# Minibinder variants against Lactococcus DNA polymerase III PolC

The target was the polC-type DNA polymerase III of Lactococcus.

Target sequence: MTIDISFGPIDRKTITREKGNSLAKFTPDYSVVDIETTGLDTGYNDIIEIAALKVRNHEIVDEFSCLVKPADFECLDPFVTTLTKITTEMIETDGIPTKSAIQDFIYFVGTDTIVGHNVNFDLNFLYDDALNFLDFKFNNDFIDTLRISRRALPDLKHHRLKDLNQYFELDFGRLHRAMADCHVTKSVFDCCKNILGDDWSYTSPLNKSRINIDDLKSTVSEFDTDHIFYDSYIVMTGKLESFTRKEAFQIIVNLGGHPQNGITKDTNFLIVGDTDYSKNVKNGLTGKQKKAAEKQLAGQDIQILSESTFIEQL

Starting binder sequence: METKEERIARLEREEQRLLAELMAKTAKSVSPDNDIDDEDAQQAEVDDAYNVFQRAFYALQRAKR

Here is the predicted structure of the unmutated complex.
Amino acid sequence: MTIDISFGPIDRKTITREKGNSLAKFTPDYSVVDIETTGLDTGYNDIIEIAALKVRNHEIVDEFSCLVKPADFECLDPFVTTLTKITTEMIETDGIPTKSAIQDFIYFVGTDTIVGHNVNFDLNFLYDDALNFLDFKFNNDFIDTLRISRRALPDLKHHRLKDLNQYFELDFGRLHRAMADCHVTKSVFDCCKNILGDDWSYTSPLNKSRINIDDLKSTVSEFDTDHIFYDSYIVMTGKLESFTRKEAFQIIVNLGGHPQNGITKDTNFLIVGDTDYSKNVKNGLTGKQKKAAEKQLAGQDIQILSESTFIEQL
Amino acid sequence: METKEERIARLEREEQRLLAELMAKTAKSVSPDNDIDDEDAQQAEVDDAYNVFQRAFYALQRAKR
């Protein structure tokens, strides 16, 4: 007999949160937030630490920190303790009940814009606990310093909080766990503000630069119906070296093809920019490339082509 | 049929194997030599490895009760 180690109940896909707006800008008044959890899944894992900094006129004016003892708490796994430096004993000794911690946190941040790094992770846990324990929709607007730092430092290879801590040579080693990360996040936000400028803002390039495929019309009256792209559904990904995205889509439309913004069950081709194609052969697949490969294995007639191979077919 | 002690030993070996795999993937993801273009996919592999490890950890705790 073998023990069947399998996943427990799978997270429900239909969980919908009414969170605030994601903002890409700088503001003088906000709260920085960071949490520690027993794991990554809001359905099975719990908050064990909350830290926050209140900022007014660009200056820290108050701070909040607590350890949290979840209902039915038993122990932490050793990986969490290694990462967080939080032990089972610390939670048993100093942790306050989840309801009290969430009440105090909501009162502390008020209606502030929330600033955090990879902040949707934190907001999802906080939202769910605020709803479950307080019947309160935690819907503050938020700013993600991961997103901001990618714009401020486009040449930096990685933008994890530890990478930015090292890049900016920050020293908060005397602080603990979530509070240290709040201070790093605050400093990263300020450094990015100095790089991008106080009045900087960013509208999603996907929304602004997104080509409205429905507006593209063929400029030719007849098609070569034997062309491999004729009546084919085609997705493009990565930076194209030979064409703008719009130029490539127009070429496809002029061949009688159907450009798409994302892979569907009907997609026939995924075209990958040559620079990205060469890197991915060495380093692994992007999200769209993984999706295409999965659909190939499921039996869909979808081909992944380099930009150079695409050009050769024209 | 396995005794309780044999089951605990097997679960412990599996938990240790999964922890080692998780630590290796984590170390690769933070290495200065990490040359991957899809950080989101790499992070998903680390996250999946963590979820698998954590389930094995709690299965072992339950078996020890």

All structures and effects described here were computed, not measured in experiments.

## 1. Y50F

The Y50F mutant was predicted to be a weaker binder than the starting design. On binder helix 2, Y50 had rested against target G39, L40, F79 and V80 and hydrogen-bonded to D77 and the backbone of T38. Phenylalanine keeps the ring but lacks the hydroxyl. The mutant could not be placed reliably on the target, so the role of those bonds remained uncertain.

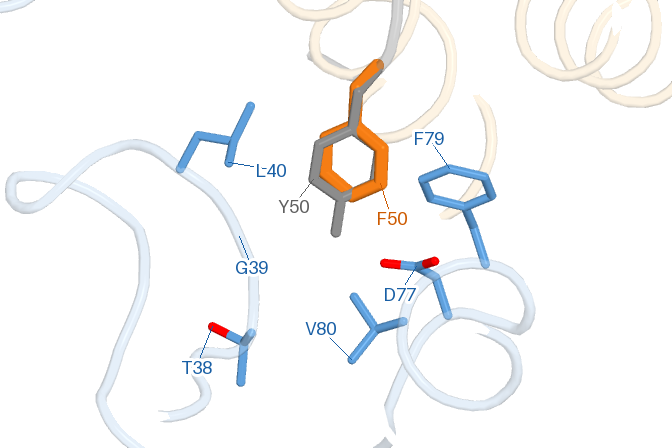
Y50F laid onto the earlier pose, with the old side chain gray, the new one orange, and target T38, G39, L40, D77, F79 and V80 blue. In every panel, a dashed line is a polar contact in that particular model; the text follows the consensus of the predictions, so the two can differ.

## 2. L22Y

For L22Y, the predicted call was reduced binding. L22, on binder helix 1, had packed against target F79, and no dependable pose emerged with tyrosine there. The larger, more rigid side chain may not have fitted the space that leucine filled.

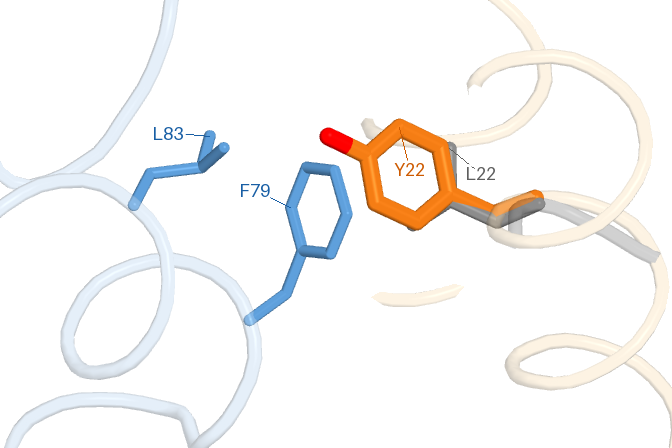
L22Y laid onto the earlier pose, beside target F79 and L83.

## 3. D47S

Against the target, D47S made for an essentially unchanged binder in the prediction. D47 on binder helix 2 had leaned on target L40, which the shorter serine only grazed. The binder shifted, and its M23 met target F79, possibly offsetting the loss. The edit was not kept.

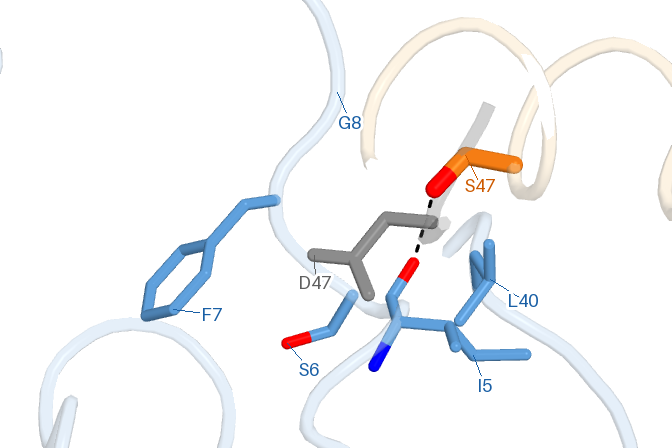
D47S with target I5, S6, F7, G8 and L40.

## 4. Y50W

The Y50W mutant was modelled as a weaker binder than the starting design, still the best design so far. It gave no trustworthy pose from which to read new contacts. Tryptophan is bulkier than tyrosine and places its hydrogen-bond donor differently, so it may have been a poor match for the site formed by target T38, G39, L40, D77, F79 and V80.

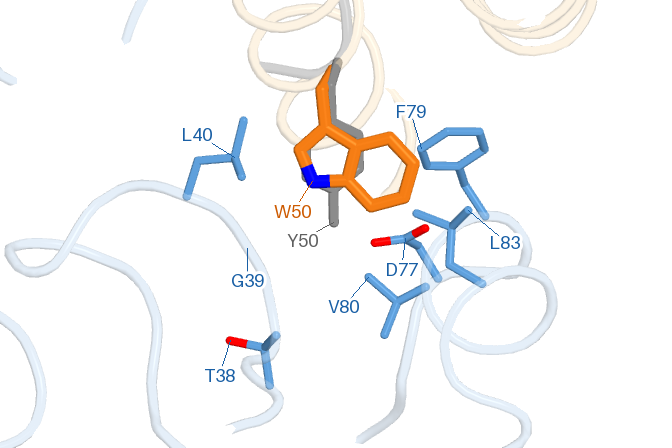
Y50W laid onto the earlier pose, among target T38, G39, L40, D77, F79, V80 and L83.

## 5. N51R

The prediction for N51R was greatly enhanced binding. N51 on binder helix 2 had only brushed target L40, whereas arginine packed against it and formed a salt bridge with target D41. The pose shifted, and binder E39 gained a salt bridge with target R160.

Arginine probably suited this spot because its long hydrocarbon stem can cover a leucine while its charged tip reaches the acid next door. N51R was carried forward.

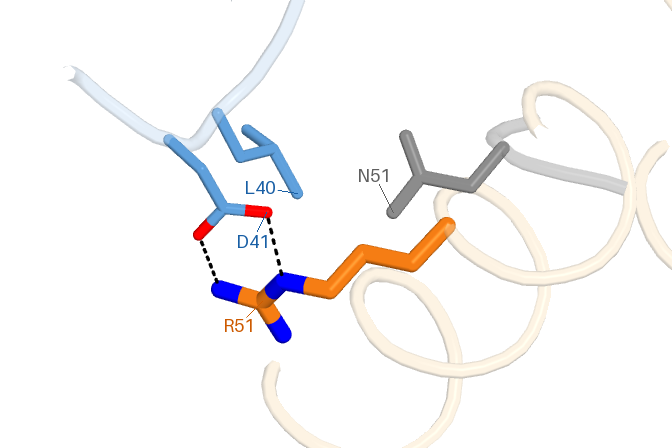
N51R beside target L40 and D41.

## 6. T26Y

Added to N51R, T26Y made for a better predicted binder. T26 on binder helix 1 had touched target F79, and tyrosine kept that contact while extending to L83. These two hydrophobic residues lie about a turn apart on a target helix, and the ring likely helped by spanning a patch too wide for threonine. The design with both edits became the best design so far.

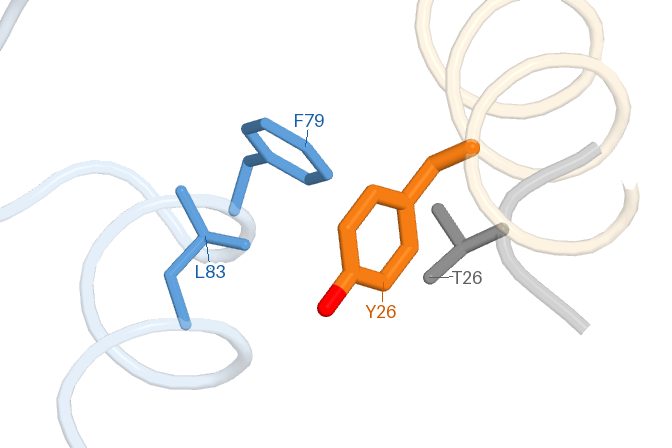
T26Y beside target F79 and L83.

## 7. D48Q

In computed binding, the D48Q mutant was little different from the best design so far. Neither aspartate nor glutamine at this position on binder helix 2 made lasting contact with the target, which may be why removing the charge mattered so little. Binder Y58 picked up a contact with target Y44 without evident benefit, and the edit was left out.

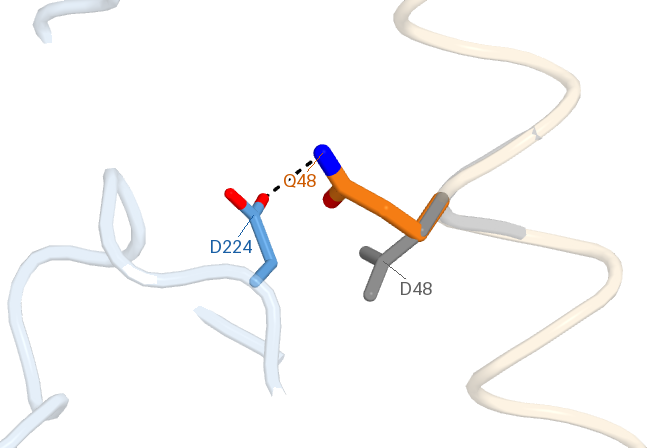
D48Q with target D224, the old binder laid onto the new pose.

## 8. Y50M

For Y50M, the predicted call was no real effect on binding. Methionine still packed against target L40 and F79, but gave up tyrosine's contact with G39 and its hydrogen bonds to D77 and the T38 backbone. Binder Q54 also lost its hydrogen bond to target N45.

This suggested that hydrophobic packing could be enough here, with flexible methionine perhaps adapting where phenylalanine and tryptophan could not. Those rings were tested before N51R and T26Y were present, however, so the comparison was indirect. Y50 was retained.

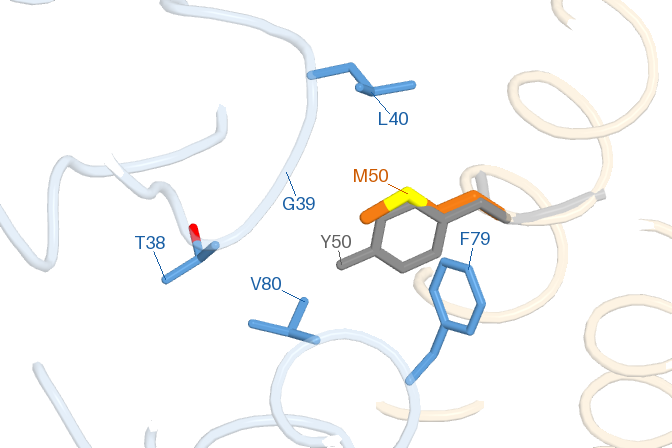
Y50M among target T38, G39, L40, F79 and V80, the old binder laid onto the new pose.

## 9. F57D

F57D made for a far worse binder in the prediction. F57 on binder helix 2 had lain across target C75, L76, D77 and P78, and the mutant had no reliable placement. Aspartate is too small and polar to replace that broad ring contact, and it would bring a negative charge close to target D77. Either change could have contributed.

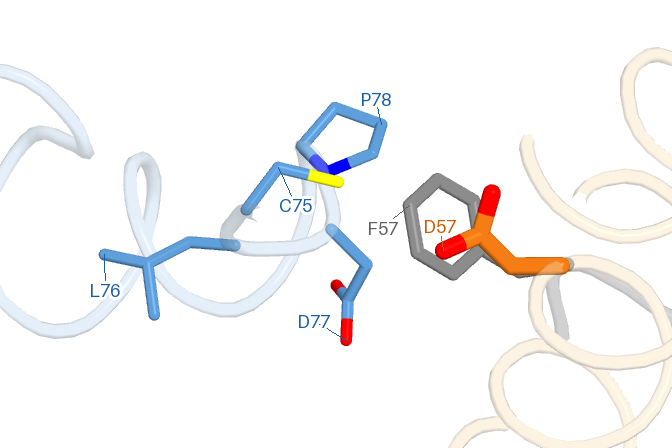
F57D laid onto the earlier pose, against target C75, L76, D77 and P78.

## 10. L19A

The L19A mutant was expected to bind more weakly than the best design so far. In that design, L19 on binder helix 1 made only glancing contact with target P78. Alanine made no persistent contact, while binder Y58 gained a hydrogen bond to the backbone of target C75. These small changes did not explain the decline, though leucine may have helped support neighbouring binder side chains.

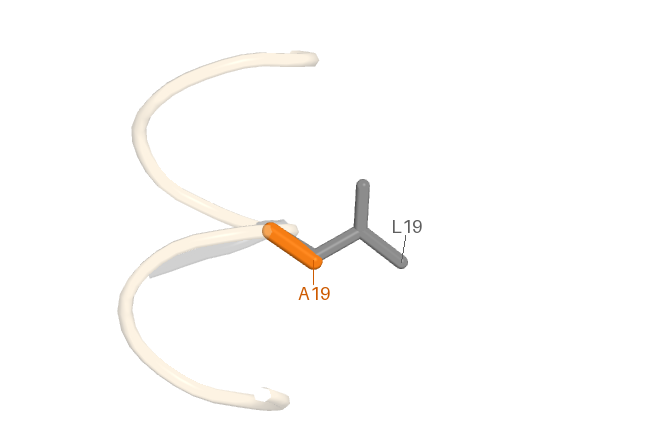
L19A with the old binder laid onto the new pose and no target residue near enough to draw.

## 11. A44V

The computed verdict on A44V was that it did little to binding. Neither alanine nor valine at this position on binder helix 2 engaged the target consistently. Although the pose moved, the added hydrophobic bulk apparently found nothing useful to cover, and A44 stayed.

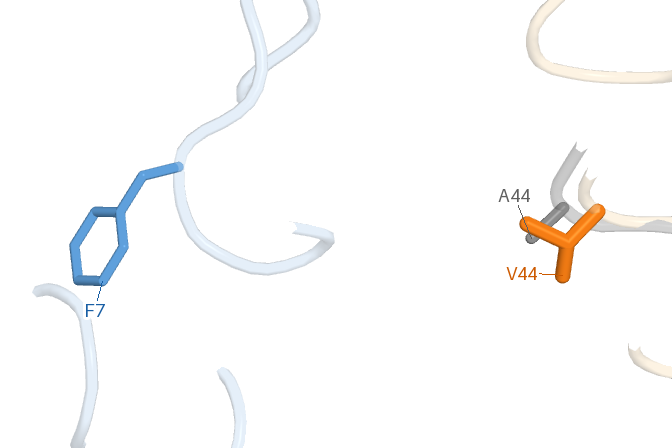
A44V with target F7.

## 12. R51D

Against the target, R51D made for a much worse modelled binder. Binder R51 had packed against target L40 and paired with D41, despite lying near the like charge of target R12. Aspartate held none of these contacts. The pose shifted, with binder Y50 losing target L40 and gaining V80, and binder M23 meeting target T82.

A short acid can cover little of L40 and would tend to repel D41. Together with N51R, this pointed to a preference for both length and positive charge, and R51 remained.

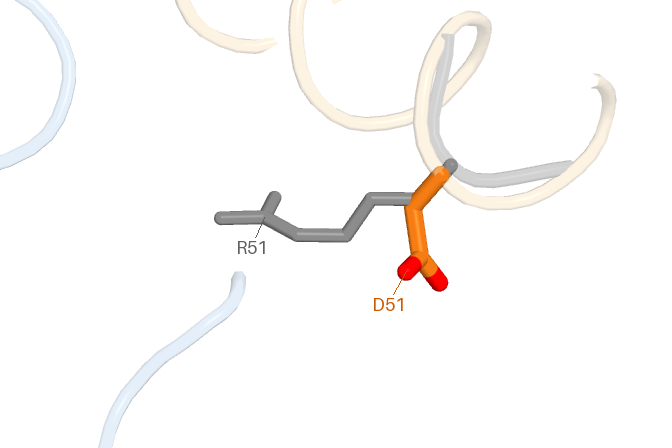
R51D with the old binder laid onto the new pose and no target residue within drawing range.

## 13. D37H

The D37H mutant was about level with the best design so far in predicted binding. D37, in the loop between the binder's helices, had formed a salt bridge with target K157, while histidine found no regular partner. That bridge may have been dispensable because binder D35 could pair with the same lysine. The edit was not carried forward.

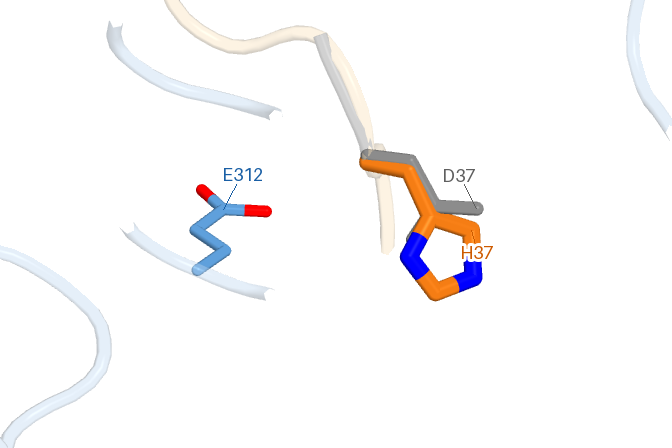
D37H with target E312, the old binder laid onto the new pose.

## 14. E39L

For E39L, the predicted call was enhanced binding. E39, early in binder helix 2, had packed against target H158 and formed a salt bridge with R160, but it also sat near the negative charge of target D163. Leucine packed against both H158 and R160. The binder loop gained backbone hydrogen bonds as well, from D35 to target K157 and from I36 to target H158.

Relief of the repulsion, added packing and a better seated loop plausibly outweighed the lost salt bridge. E39L joined N51R and T26Y in the best design so far.

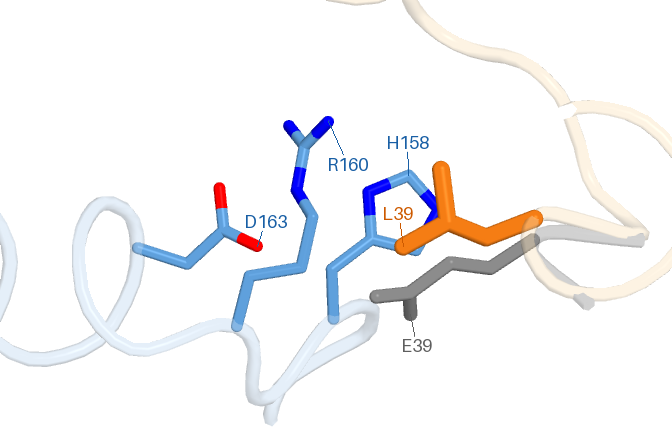
E39L with target H158, R160 and D163, the old binder laid onto the new pose.

## 15. S29D

S29D made for a far worse predicted binder. S29 on binder helix 1 had made a backbone hydrogen bond to target R160, and aspartate kept no stable contact. As the pose shifted, binder D35 lost both its backbone hydrogen bond and its salt bridge to target K157, and binder I36 lost its bond to target H158.

An acid near an arginine can look attractive, but no salt bridge formed. The larger, charged side chain may have prevented the close approach that backbone bonds require.

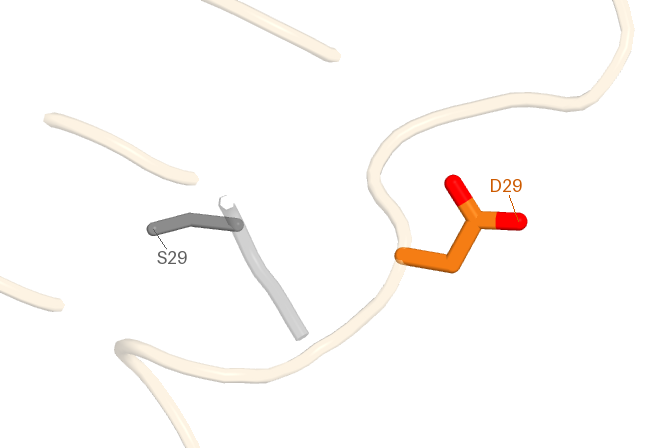
S29D with the old binder laid onto the new pose and no target residue close enough to show.

## 16. Y50N

The Y50N mutant was computed to be a much weaker binder than the best design so far. Binder Y50 had contacted target G39, L40 and F79 and hydrogen-bonded to the T38 backbone, whereas asparagine kept only F79. The binder moved, its R51 came off target L40, and its S29 and D35 lost their backbone bonds to target R160 and K157, respectively.

Methionine had also lacked the T38 bond yet was tolerated, so the likelier problem was that asparagine was too short and polar to span L40 and F79.

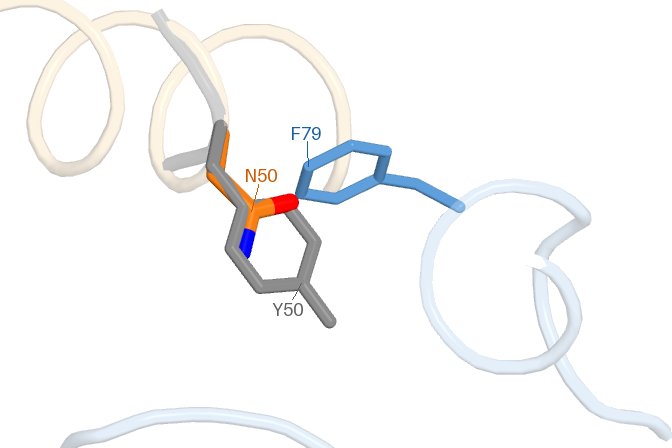
Y50N beside target F79, the old binder laid onto the new pose.

## The best design

The overall best design carried T26Y, E39L and N51R. It was predicted to bind far better than the start, and its interface was modelled with confidence.

Final binder sequence: METKEERIARLEREEQRLLAELMAKYAKSVSPDNDIDDLDAQQAEVDDAYRVFQRAFYALQRAKR

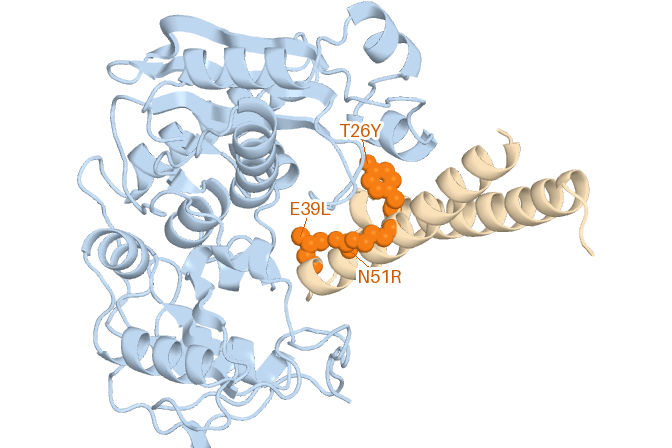
The whole final complex, with the target pale blue, the binder pale orange, and the side chains from T26Y, E39L and N51R as orange spheres.

## What this target wants from a binder

The predictions favored broad hydrophobic cover of the target from C75 to L83. Binder L22, M23, Y26, Y50 and F53 gathered around target F79, with Y26 also reaching L83, while binder F57 covered target C75 to P78. Tyrosine at 22, alanine at 19 and especially aspartate at 57 were changes to avoid.

At target T38 to D41, they favored a long, positive side chain at binder position 51 and strongly disfavored aspartate. Position 50 appeared to need a well-fitting, largely hydrophobic side chain: tyrosine or methionine served, while phenylalanine, tryptophan and above all asparagine fared worse in the designs where they were tried. Binder Q54 added hydrogen bonds to target T38, N45 and D77, but was never varied.

Along target K157 to D163, the predictions favored backbone hydrogen bonding, with a small serine at binder position 29 and a nonpolar leucine at 39. Acids did worse at both, despite the nearby target R160. The edits tried at binder positions 37, 44, 47 and 48 changed little, making these the likeliest places to tolerate variation.